# The interface between a nanobody and a PqqD family protein

The starting design was a 117-residue nanobody directed at a PqqD family protein from Pseudooceanicola. No experimental data were used, so all structures and effects on binding are computational predictions.

Target sequence: MPYARSVAGYDLEAHSGGLILRARSGSTEHRLDRVSGLVYTFCDGRTSNCEIAGYLAMILGDAAPGPREMDRIITRLSLLGLVEVQPSASAA

Starting nanobody, numbered sequentially rather than by an antibody scheme: QVQLVESGGGLVQPGGSLRLSCAASRSLFVFVRMGWYRQAPGKERESVASHLILDRTRYADSVKGRFTISRDNAKNTVYLQMNSLKPEDTAVYYCTTLDEETLEESWGQGTQVTVSS

The nanobody lay across a largely helical face of the target. Val32 of CDR1 and Ile53 and Leu54 of CDR2 covered a hydrophobic patch formed by target Tyr55, Met58 and Ile59. Beside it, CDR2 residues Arg56, Arg58 and Tyr59 met a polar region comprising target Asp44, Arg46, Thr47 and Glu51. CDR3 rested against target Arg34, Thr41 and their surroundings. Each mutant was made from the template, the best nanobody up to that point, and compared with it.

## The hydrophobic patch and the CDR3 surface

Val32Lys+Leu98Tyr was predicted to weaken binding. Val32 had packed against target Ile59 and Leu98 against target Thr41, but the mutant could not be placed reliably. A charge or a bulky ring may fit these contacts poorly, although the mutations were not separated.

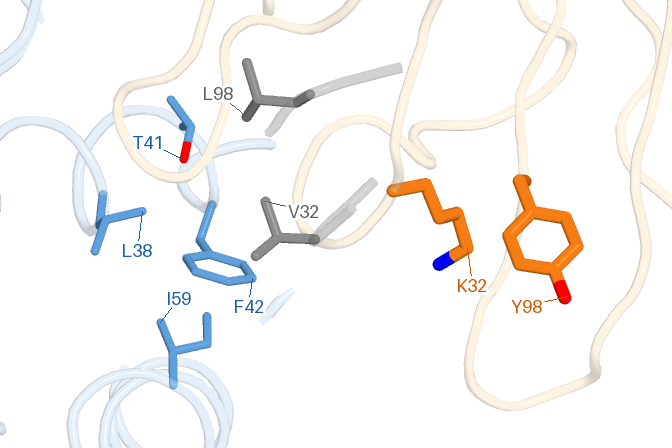
Val32Lys+Leu98Tyr near target Leu38, Thr41, Phe42 and Ile59, with old side chains in gray, new ones in orange and target residues in blue. Here and below, any dashes link polar atoms that lie close in one sampled model; the description keeps to bonds found in a majority of the models.

Leu54Trp reduced predicted binding. Leucine had rested on target Tyr55 and Met58, whereas tryptophan gave no dependable model of the complex. Its large, rigid ring may not fit against this helix.

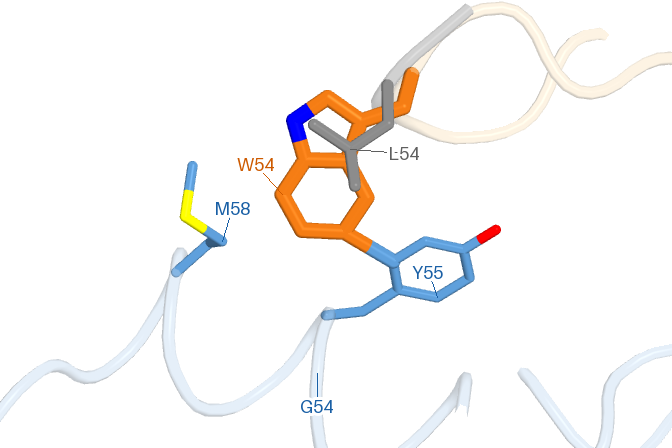
Leu54Trp with target Gly54, Tyr55 and Met58.

For Glu101Lys, the predicted effect was negative, and the binding mode became uncertain. Glu101 had hydrogen-bonded to target Arg34 through its backbone, which lysine retains, so repulsion between the lysine and arginine is a likelier explanation.

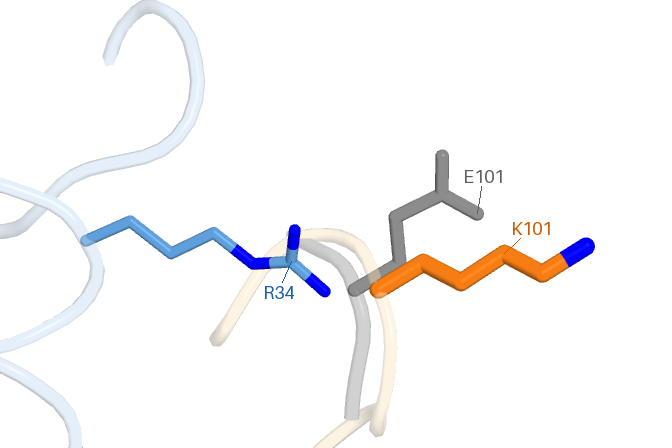
Glu101Lys with target Arg34.

Leu103Phe was predicted to destabilize the complex. Leu103 had nestled among target Gly18, Leu19, Gly37 and Leu38, and no convincing arrangement emerged with phenylalanine. Glycines allow a close approach to the backbone, which may favor the shape of leucine.

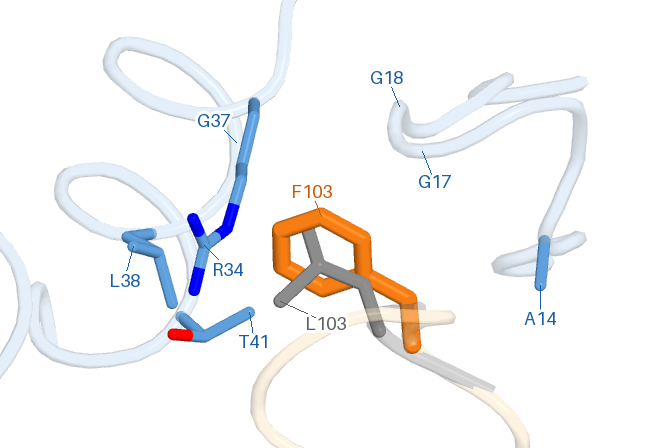
Leu103Phe among target Gly17, Gly18, Arg34, Gly37 and Leu38.

With Tyr59Met+Leu98Thr, the modelled interface deteriorated and the nanobody's placement was unresolved. Tyr59 had bonded to target Arg46 through its backbone, while Leu98 had covered target Thr41. The shorter threonine could lose that packing, but either mutation might have been responsible.

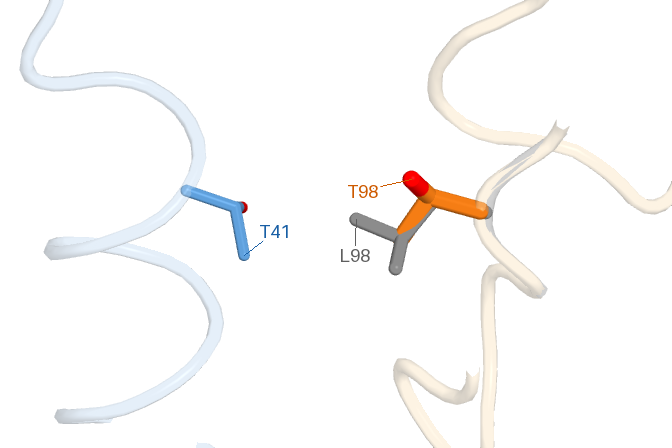
Leu98Thr, laid onto the template's pose, with target Thr41.

Predicted binding also fell with Leu103Gln, for which no reliable complex was obtained. Glutamine offers a polar amide where leucine had packed between the target's glycines and leucines. Together with the phenylalanine result, this suggested a need for both nonpolar character and a particular shape.

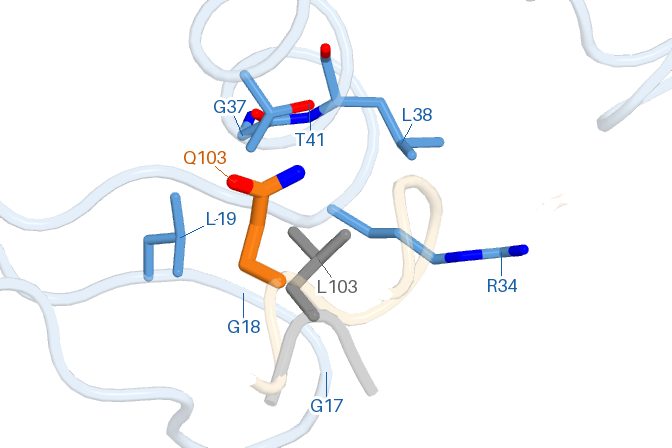
Leu103Gln, laid onto the template's pose, near target Gly18, Leu19, Gly37 and Leu38.

## The polar region

Arg58Glu was predicted to weaken binding, leaving the orientation in doubt. Arg58 had formed a salt bridge with target Asp44 and hydrogen bonds to target Thr47 and the backbone of target Arg46, despite lying near the latter's positive charge. Glutamate would repel the aspartate and could not replace arginine as a hydrogen-bond donor.

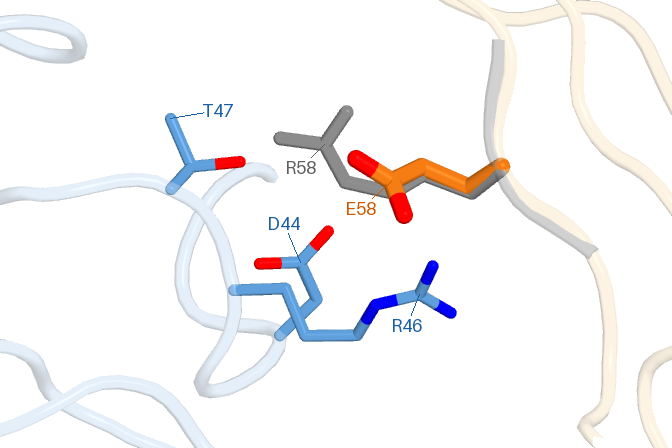
Arg58Glu, laid onto the template's pose, with target Asp44, Arg46 and Thr47.

## The helical face around Thr41 and Ile59

Val30Ser+Glu100Phe had a negative predicted effect and yielded no trustworthy complex. Val30 had made no consistent contact, whereas Glu100 had packed on target Ile59 and bonded through its backbone to target Arg34. Crowding by phenylalanine was plausible but was not tested alone.

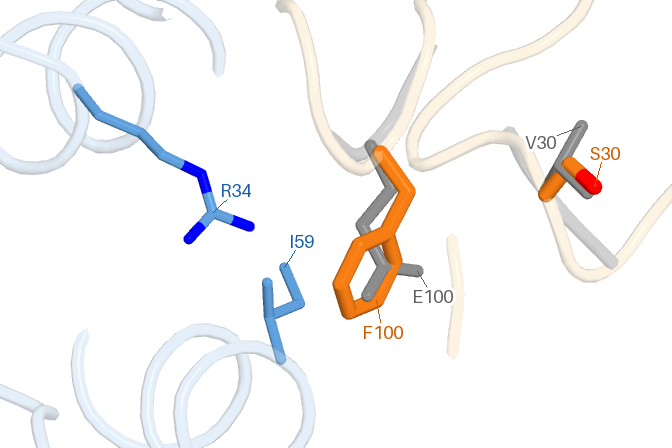
Val30Ser+Glu100Phe with target Arg34 and Ile59.

Ile53Leu left predicted binding essentially unchanged and was not retained. Leucine packed on target Tyr55 and Ile59 as its isomer had. Nanobody Val32 gained contact with target Phe42, while nanobody Arg56 lost its hydrogen bond to target Tyr55.

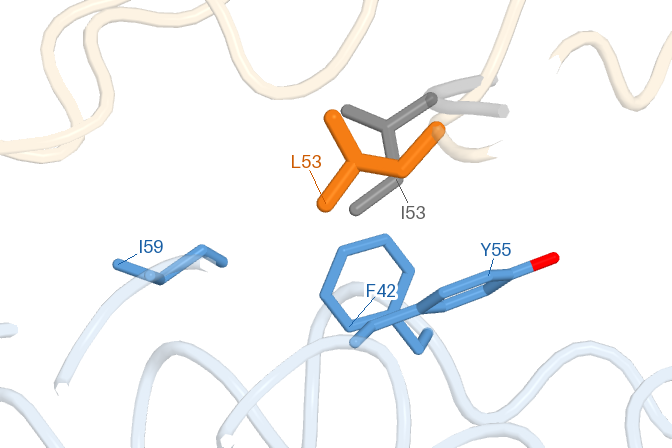
Ile53Leu with target Phe42, Tyr55 and Ile59.

The modelled interface deteriorated with Leu98Pro, and no clear binding mode remained. Proline lacks the reach with which leucine met target Thr41, and its constrained backbone may also have distorted CDR3.

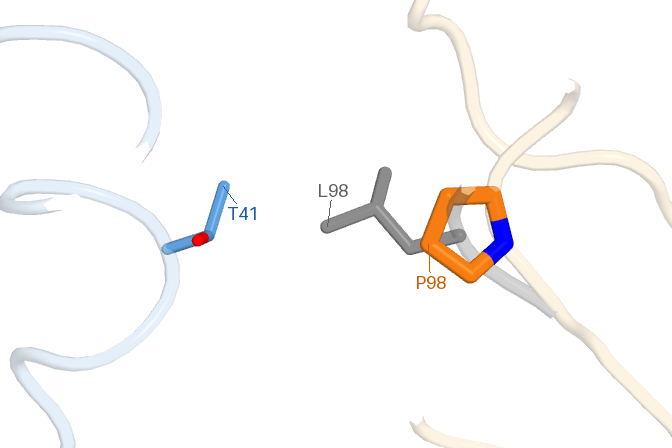
Leu98Pro, laid onto the template's pose, with target Thr41.

Phe29Ser+Glu100Ser was predicted to strengthen binding and became the template. Position 29 made no consistent contact before or after. Ser100 kept the backbone hydrogen bond to target Arg34 but no longer packed on target Ile59, and nanobody Glu101 lost its bond to that arginine. Meanwhile, nanobody Val32 reached target Phe42 and nanobody Arg33 bonded to the backbone of target Thr41. The smaller side chains may have let the loops settle differently, although neither could be credited individually.

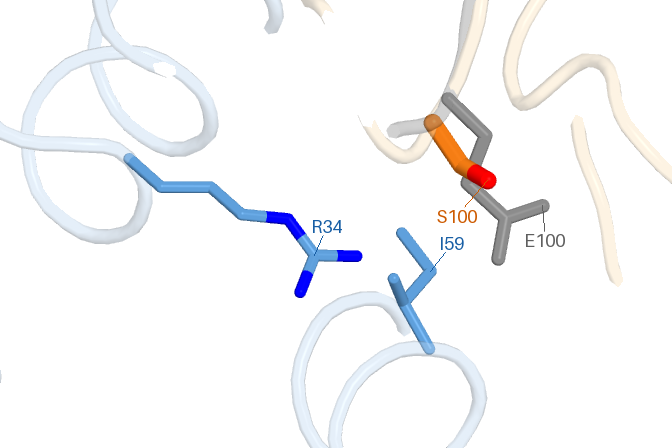
Glu100Ser with target Arg34 and Ile59.

Ile53Pro greatly improved predicted binding and was carried forward. Isoleucine had contacted target Tyr55 and Ile59, whereas proline packed on target Tyr55 and Phe42, and neighboring Leu52 of the nanobody also reached Phe42. Proline rings pack well against aromatic faces, and this one may also have fixed CDR2 in a suitable shape, which leucine at this position would not do.

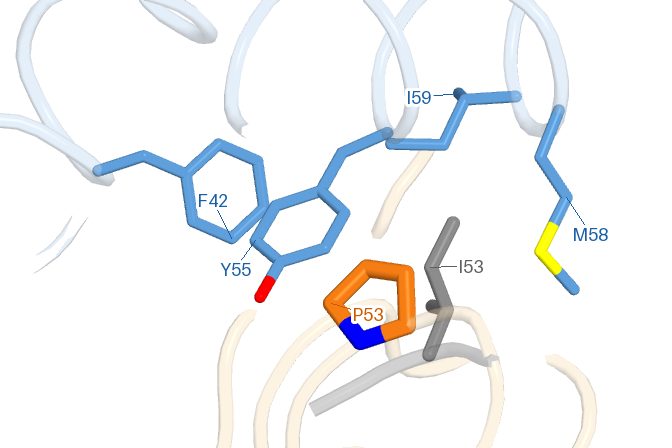
Ile53Pro with target Phe42, Tyr55, Met58 and Ile59.

Leu98Ile was predicted to destabilize the complex. The nanobody adopted a different pose, in which position 98 touched target Glu13, Ala14 and Leu19 instead of Thr41. Since hydrophobicity was preserved, the position appeared sensitive to shape, here to branching next to the backbone.

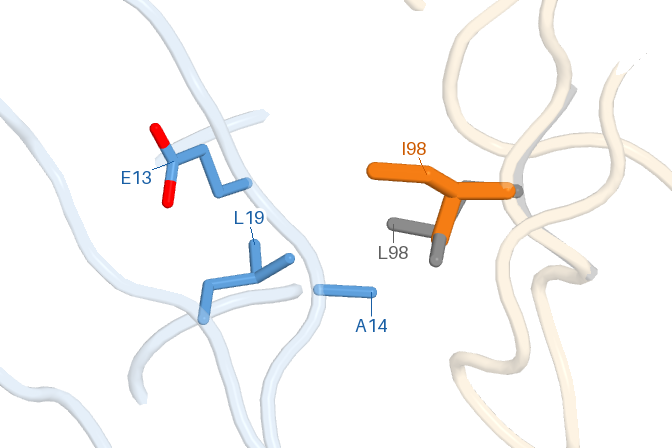
Leu98Ile with target Glu13, Ala14 and Leu19, the template being laid onto the mutant's pose.

Arg33Tyr+Tyr59Gly sharply reduced predicted binding, and the mutant could not be positioned with confidence. Tyrosine probably could not reproduce the bond from Arg33 to the backbone of target Thr41. Glycine may also have loosened the segment whose backbone met target Arg46, but the contributions were not isolated.

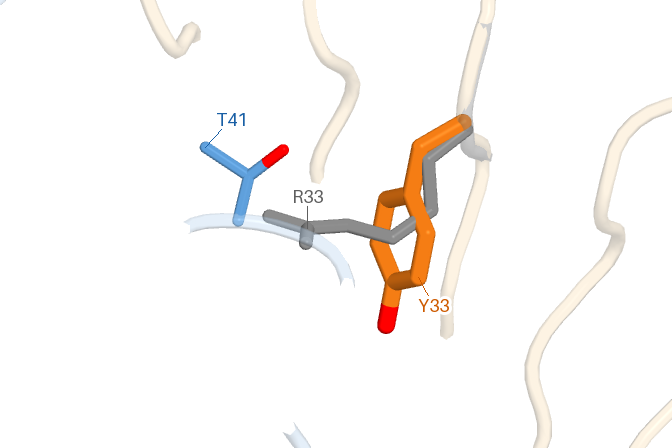
Arg33Tyr, laid onto the template's pose, with target Thr41.

## The surroundings of Phe42 and Tyr55

For Leu52Asn+Glu104Arg, the predicted effect was strongly negative. Leu52 had packed on target Phe42 and Tyr55; asparagine stayed against the tyrosine and hydrogen-bonded to it, but left the phenylalanine, as did nanobody Pro53. Target Arg46 lost its backbone bond from nanobody Tyr59 and a salt bridge with nanobody Asp61. Arg104 packed on target Ala14, which glutamate had only grazed. Uncovering Phe42 was a plausible cause, although both mutations may have contributed.

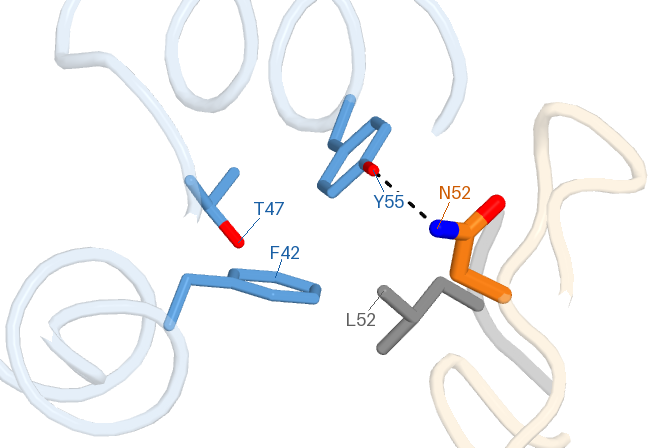
Leu52Asn with target Phe42, Thr47 and Tyr55.

Arg56Asp was predicted to stabilize the complex and was incorporated into the template. It replaced a salt bridge to target Glu51 with a nearby like charge, but aspartate kept the packing on target Tyr55 and added a hydrogen bond to it. Nanobody Arg58 now paired with Glu51 and no longer lay close to the charge of target Arg46, while nanobody Pro53 gained contact with target Met58. This rearrangement apparently outweighed the local repulsion.

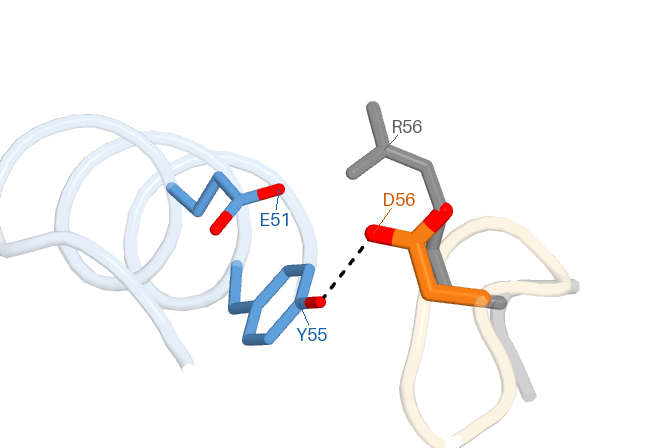
Arg56Asp with target Glu51 and Tyr55.

With Val30Asp+Val32Ala, the modelled interface improved, and both mutations were kept. Position 30 still had no consistent contact. Val32 had packed on target Phe42 and Ile59, whereas alanine only brushed these and target Leu38. The contacts did not explain the gain.

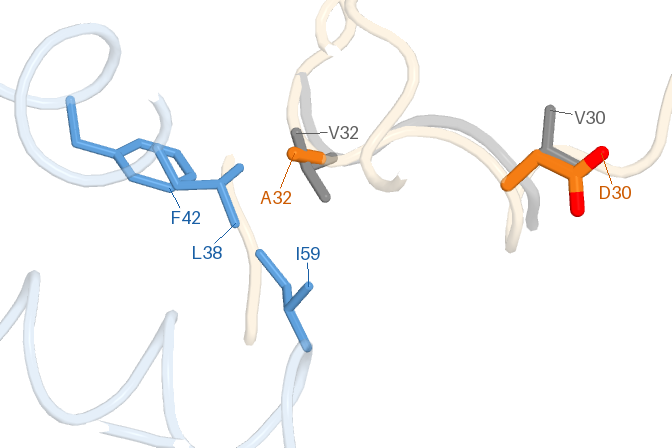
Val30Asp+Val32Ala with target Leu38, Phe42 and Ile59.

Leu52Lys+Pro53His was predicted to weaken binding severely. Both positions left target Phe42 and Tyr55 as the nanobody shifted to another pose. Lys52 packed on target Leu12 and bonded to target Tyr40 and the Tyr10 backbone, while His53 lay against target Thr41 and Asp44, bonding to the Thr41 backbone. These contacts apparently could not replace nonpolar packing on the aromatic pair.

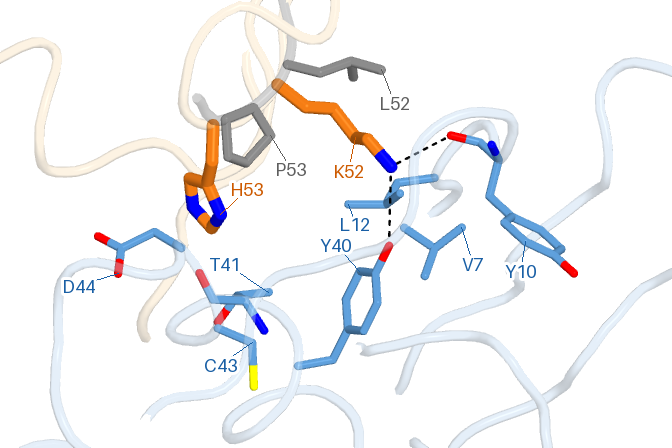
Leu52Lys+Pro53His near target Tyr10, Leu12, Tyr40, Thr41 and Asp44, the template being laid onto the mutant's pose.

## The complete interface

The best design carried Phe29Ser+Val30Asp+Val32Ala+Ile53Pro+Arg56Asp+Glu100Ser. Its interface was modelled with confidence, and its predicted binding was far better than that of the starting nanobody.

Final sequence: QVQLVESGGGLVQPGGSLRLSCAASRSLSDFARMGWYRQAPGKERESVASHLPLDDTRYADSVKGRFTISRDNAKNTVYLQMNSLKPEDTAVYYCTTLDSETLEESWGQGTQVTVSS

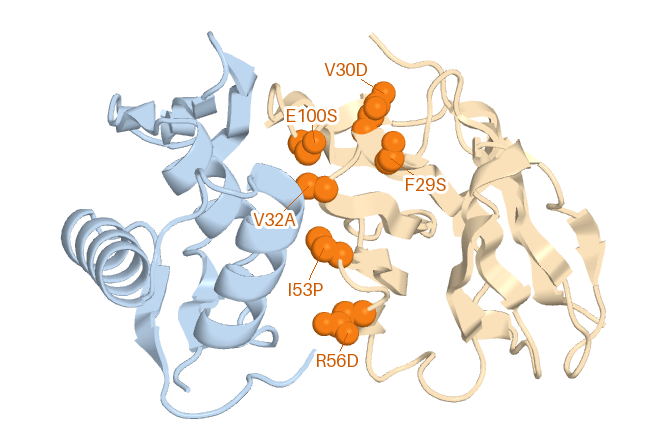
The final complex, with the target in pale blue, the nanobody in pale orange and side chains that differ from the start as orange spheres.

The predictions favored compact nonpolar CDR2 side chains on the target's Phe42, Tyr55 and Met58, namely Leu52, Pro53 and Leu54, with proline giving the largest gain. In the polar region, they favored Asp56 bonding to target Tyr55 and Arg58 engaging target Glu51, Thr47 and the Arg46 backbone. CDR3 was best served by Leu98 on target Thr41 and Leu103 against target Gly18, Leu19, Gly37 and Leu38. Nanobody Arg33, bonded to the target's Thr41 backbone, and small residues at positions 32 and 100 also appeared suitable, although they were tested only in paired mutants.

The predictions disfavored aromatic bulk at nanobody positions 54 and 103, glutamine at 103, charge reversal at 58 or 101, and even a conservative replacement of Leu98. Paired mutants also argued against polar residues at 52 and 53, where nonpolar side chains covered the target's aromatic pair.